User: What surface of the target, aspartate kinase from Calditrichota, is the binder modelled to cover?

Reply: A patch of strands, a helix and nearby loops. Every structure and binding effect here is computed, not measured.

User: The target is: MIKIGGLVDQTNLTMYAITSLKDRPGAAAEVLNLFAREHINLEYITEGCCQQNYASLVFCVNSEFSQKVDTIIRENIEEHANHIRKREYVCILGIYGPHFREKPAIAAHFCSVLGRAGINILGLSSSISTISAIIDIREREKALNALMQVFKLP

The starting binder, our initial parent, is: SREFQRLLNQYFIVQISEEKEEVEKAAAELKEYFKEHKKEMSEEFKFFVENLISQLESLLAELSAN

Predicted starting complex, target first:
């Protein structure tokens, strides 16, 4: 078993995807600034490019803010984006440990454990001491059980 | 790699956006990446990439049935 420092376990999350602010550099930053001005904490964020010259943004918020986020999107973003999706009932599961015990393969092991359990990873966050995944809340118990067969808590 | 990180981010975006053409493209690009690089991959990484492809193929089948 692989020793770790602890678990990341966040529930009550809603995930959003905003695609295509085509031909407008900095569009993702503008969206992020809107949420920052409204004091909405993003529990997860990734930025990508599906095609040349446009940005896509995926983020999670605590579901208590979802109505406020919906309003901000509707009032400021919908006319500037080709595609906006919302996925309720997600969670974040992850592992952390001291950075001085960092192991290059731990991210691959983490993802492999979830994959062998048949769990679709909706997002992935990695830092020097933490790796976490966004999954459907319905898979949370199965994911926790699978992780605890491989990773050992203190 | 930078190329794989781009493909991974694209995978996450299309999983939630569920645009059929975007899913098709993401799957095709991951398959090509896997074909080109599988000899260099660890067993854990190969399994991870194969699972990503499988998930996109399942989503595409679901989208095509509608």
């Amino acid at each position: 078993m692989i020793k770790i420092g602890g678990l990341v376990d966040q529930t009550n999350l809603t995930m959003y995807a905003i695609t295509s602010l085509k031909d407008r550099p900095g569009a993702a930053a503008e969206v992020l600034n809107l949420f920052a001005r409204e004091h909405i904490n993003l529990e997860y964020i990734t930025e990508g490019c599906c095609q040349q010259n446009y940005a896509s943004l995926v983020f999670c918020v605590n579901s208590e803010f979802s109505q406020k986020v919906d309003t901000i999107i509707r009032e400021n973003i919908e006319e500037h984006a080709n595609h906006i999706r919302k996925r309720e009932y997600v969670c974040i599961l992850g592992i952390y440990g001291p950075h001085f015990r960092e192991k290059p393969a731990i991210a691959a092991h983490f993802c492999s454990v979830l994959g062998r359990a048949g769990i679709n990873i909706l997002g992935l966050s990695s830092s020097i001491s933490t790796i976490s995944a966004i999954i459907d809340i319905r898979e949370r118990e199965k994911a926790l059980n699978a992780l605890m067969q491989v990773f050992k808590l203190p | 790699s930078r190329e794989f990180q781009r493909l991974l981010n694209q995978y996450f975006i299309v999983q939630i956006s569920e645009e059929k053409e975007e899913v098709e493209k993401a799957a095709a690009e991951l398959k090509e990446y896997f074909k080109e690089h599988k000899k260099e991959m660890s067993e854990e990484f190969k399994f991870f990439v194969e699972n990503l492809i499988s998930q996109l193929e399942s989503l595409l089948a679901e989208l095509s049935a509608n």

Each design makes swaps in the parent, the best binder so far. N9->Q/E22->M/Q55->D touches all three helices of a binder with no reliable pose to read contacts from. What is the predicted effect on binding?

Reply: Decline. The pose stays uncertain, and no single swap can be blamed.

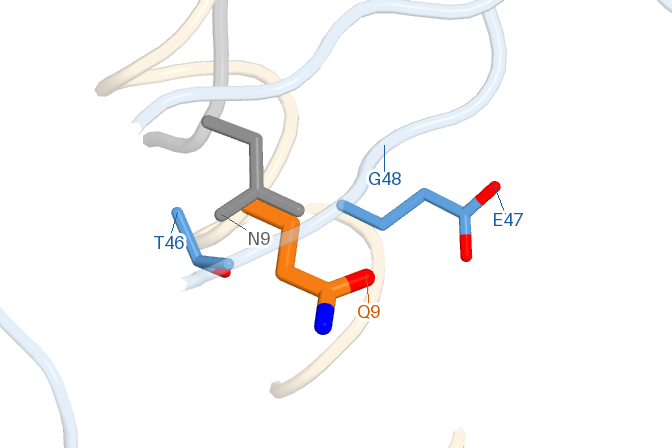
N9->Q near target T46, E47 and G48, with the old side chain gray, the new one orange and target residues blue. The close-ups each come from a single predicted structure, whose polar contacts are dashed; the description keeps to bonds found in a majority of the models.

User: Rate I13->S/E18->D/E22->V, in helix 1, a loop and helix 2, where contacts are also unknown.

Reply: Harmful, most likely. No dependable pose emerges to explain why.

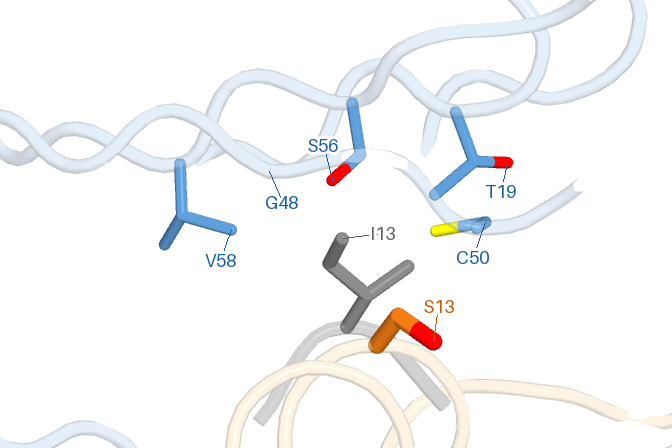
I13->S near target T19, S56 and V58.

User: Does Q10->E/E22->K/F47->L, one swap per helix, bind better or worse than the unplaced parent?

Reply: Worse, by prediction. Two charges change and a ring disappears, but without a credible pose the cause is unclear.

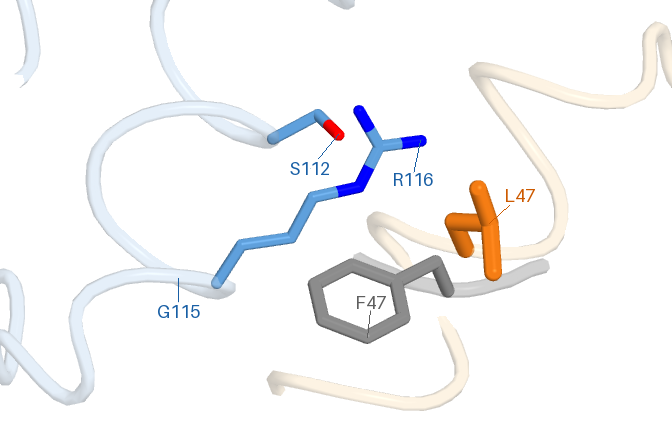
F47->L near target S112, G115 and R116.

User: S17 in helix 1 has no known partners yet. Would binding suffer with S17->W?

Reply: Yes, it is expected to. Tryptophan may be too bulky here, though no trustworthy pose shows that.

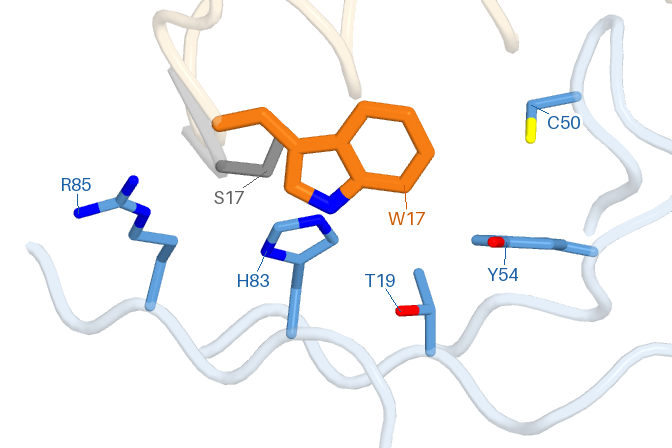
S17->W near target T19, H83 and R85.

User: How does E22->I alone change affinity, with that helix 2 residue's contacts still unknown?

Reply: It probably lowers predicted affinity, and the pose remains unresolved. Every design replacing E22 has fared worse, but only this one isolates the position.

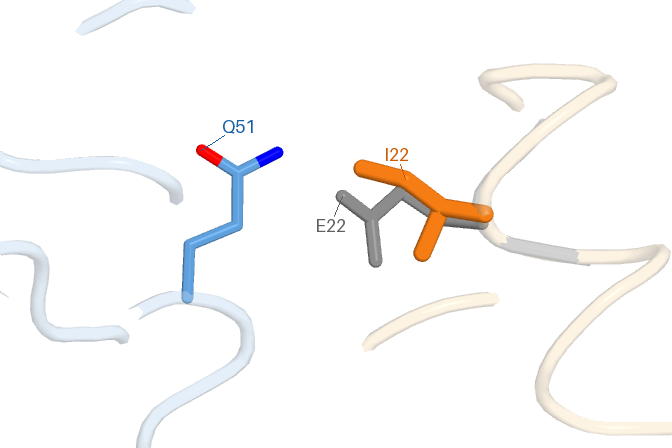
E22->I near target Q51, with the old binder laid onto the new pose.

User: Give me a verdict on N9->F, at a helix 1 position with no established contacts.

Reply: Improvement, as modelled. A credible pose appears, with F9 against target T46, E47, G48, C50, S56 and V58. Glycine has no side chain, so G48 plausibly leaves room for a flat ring to lie on the strands and anchor the binder. This becomes the parent.

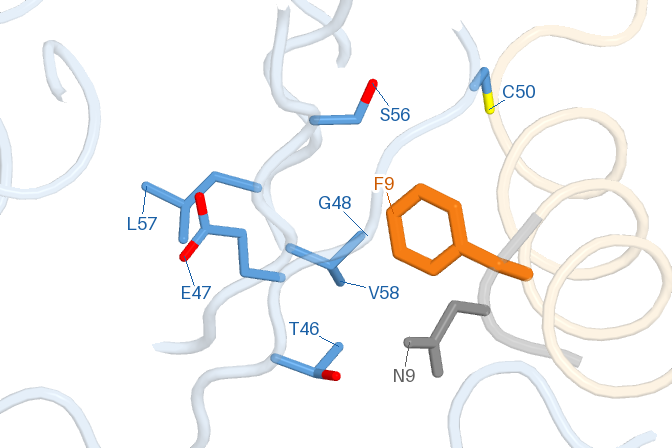
N9->F near target T46, E47, G48, C50, S56 and V58.

User: Rate F9->N/I13->N/F48->M. Besides F9's patch, binder I13 touches target T19, and F48 in helix 3 touches target C111.

Reply: Most likely very harmful. The predicted pose dissolves. Putting polar amides in place of two hydrophobic side chains probably contributes, though the three effects cannot be separated.

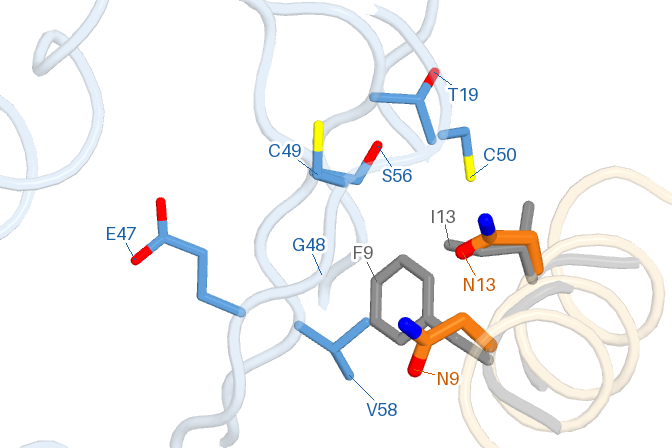
F9->N/I13->N near target T19, G48 and V58, with the variant laid onto the parent's pose.

User: Is F9->T alone, replacing the ring over target G48, better or worse than the parent?

Reply: Worse, in the predictions, with no reliable pose. Threonine, like asparagine, is presumably too small and polar to cover that patch.

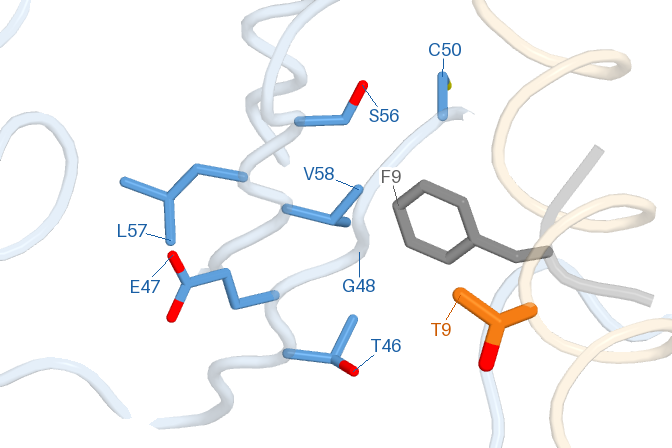
F9->T near target T46, G48 and V58.

User: Binder Q15 hydrogen-bonds to target N120, F47 rests on target S112, G115 and R116, and F48 meets target C111. Would binding suffer with Q15->D/F47->V/F48->I?

Reply: Yes, predicted binding suffers badly, and the pose becomes uncertain. Aspartate may be too short for the hydrogen bond, while valine and isoleucine offer less surface than the rings and suit helices less well. Any of these could matter.

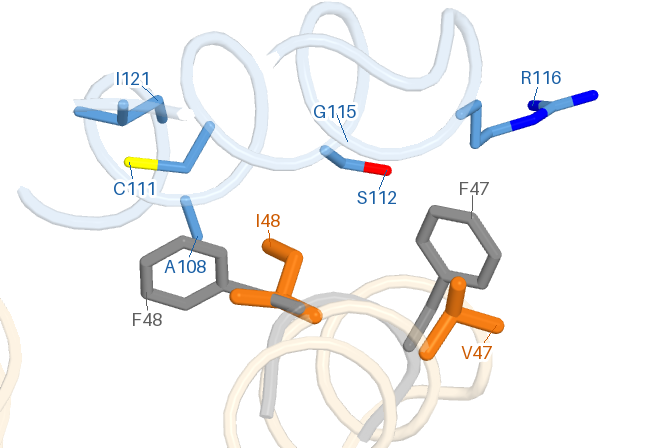
F47->V/F48->I near target C111, S112, G115 and R116.

User: Binder S17 only grazes target R85 in this parent. How does S17->I change affinity?

Reply: It probably raises predicted affinity. I17 nestles against target T19, H83 and R85. A medium hydrophobic side chain seems to fill space that serine leaves empty, whereas tryptophan, tried before F9 was present, may overfill it. I17 is carried forward.

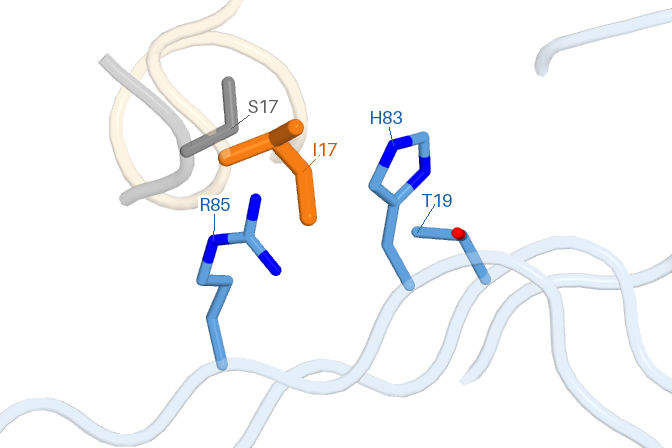
S17->I near target T19, H83 and R85.

User: Binder F48 contacts target C111. A verdict on F48->W?

Reply: Unchanged, roughly, as computed. W48 keeps C111 and reaches target L124, but binder I17 loses its packing on target R85. Gain and loss may cancel, and the parent stays.

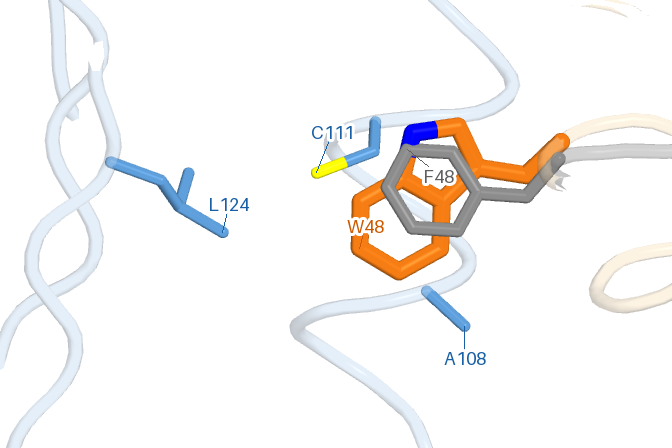
F48->W near target A108, C111 and L124.

User: Rate I16->M in helix 1, where isoleucine lies against target M15, A17 and R85.

Reply: Most likely beneficial, with a large predicted gain. M16 keeps those partners and adds target Y16, K86 and R87. Its longer, unbranched chain can probably bend along both strands where isoleucine cannot reach. This is the new parent.

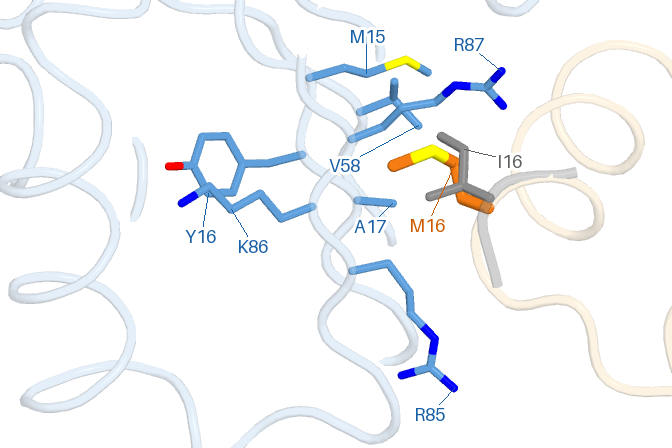
I16->M near target M15, Y16, A17, R85, K86 and R87.

User: Binder E19, in a loop, leans on target H83 and forms a salt bridge with target R85. Is E19->Q better or worse?

Reply: Neither; modelled binding looks about equal. Q19 only brushes those residues, while binder E44 gains a hydrogen bond to target H109. That may compensate, or the salt bridge may be worth little. The parent keeps E19.

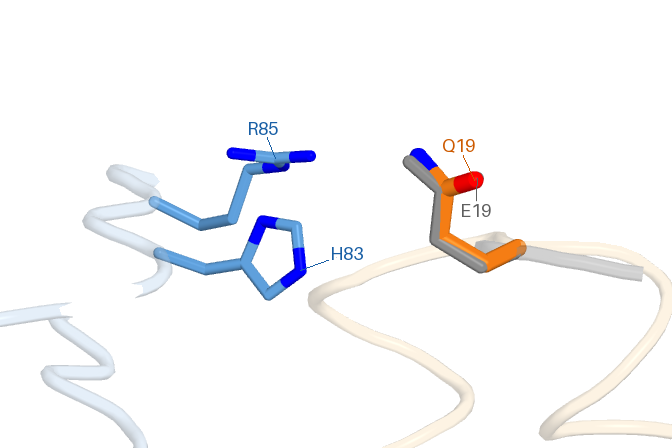
E19->Q near target H83 and R85.

User: With M16 in place, would binding suffer if F48->W replaced the ring against target C111?

Reply: No, it is predicted to hold steady. W48 touches target A108, C111 and L124, while binder E44 loses contact with A108. The larger ring again seems to trade contacts, so F48 stays.

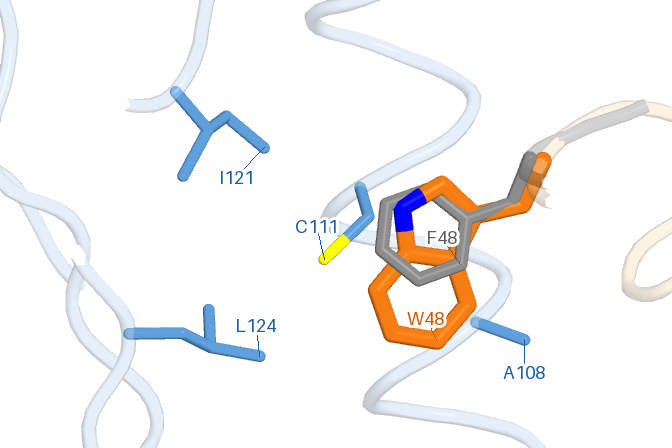
F48->W near target A108, C111, I121 and L124.

User: How does H37->Y/E44->D/F45->M change affinity? Binder H37 in helix 2 has no lasting target contact. In helix 3, E44 touches target A108, hydrogen-bonds to S112 and forms a salt bridge with R116, while F45 skims A108.

Reply: It probably raises predicted affinity. D44 gives up the salt bridge but sits against target A108, H109 and S112, hydrogen-bonding to the last two. Y37 stays off the target, and M45 still skims A108. The shorter acid may fit this helix more snugly, but no design isolates it. All three swaps enter the parent.

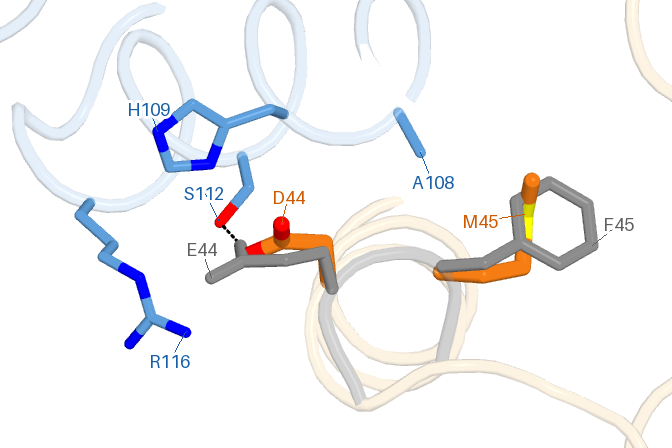
E44->D/F45->M near target A108, H109, S112 and R116.

User: Binder K25 in helix 2 makes no consistent target contact. A verdict on the effect of K25->Q?

Reply: Negligible, by prediction. Q25 also stays clear of the target, which likely explains it. The parent keeps K25.

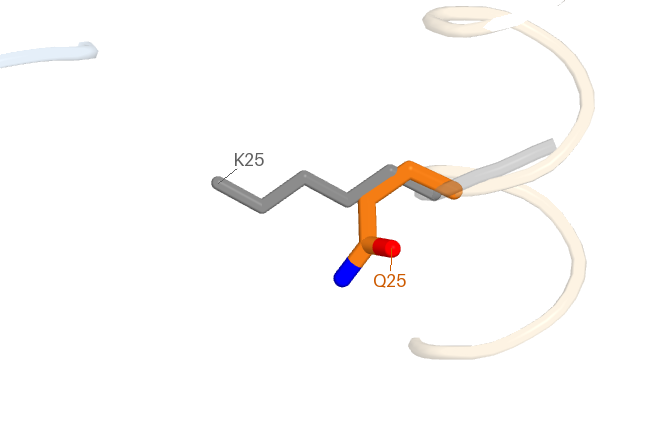
K25->Q, with no target residue close enough to be drawn.

User: Which design is best overall?

Reply: The one carrying N9->F/I16->M/S17->I/H37->Y/E44->D/F45->M, predicted to bind far better than the start, with a confident interface.

Its sequence is: SREFQRLLFQYFIVQMIEEKEEVEKAAAELKEYFKEYKKEMSEDMKFFVENLISQLESLLAELSAN

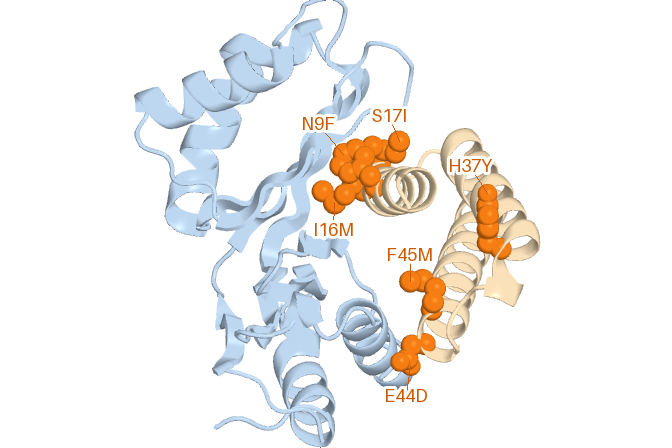
The final complex, with the target pale blue, the binder pale orange and side chains that differ from the start as orange spheres.

User: What does this target want from a binder?

Reply: The predictions favor a hydrophobic face on helix 1 against the target's strands: an aromatic ring at binder position 9 over target G48, a long flexible methionine at 16, and isoleucine at 17 beside target H83 and R85. Binder F12, on target I121 through L124, and I13, on target T19 and V58, extend that face, while binder Y11 and Q15 hydrogen-bond to target N120.

On helix 3, they favor keeping rings at 47 and 48 against the target's helix, and a short acid at 44 near target H109 and S112, though that evidence comes from combined swaps. Tryptophan at 48 adds no clear benefit, and the charge at 19 looks dispensable.

They argue against small polar residues at 9 and against stripping several hydrophobic contacts at once. More tentatively, since those designs lack a firm pose, they disfavor tryptophan at 17 and replacing E22.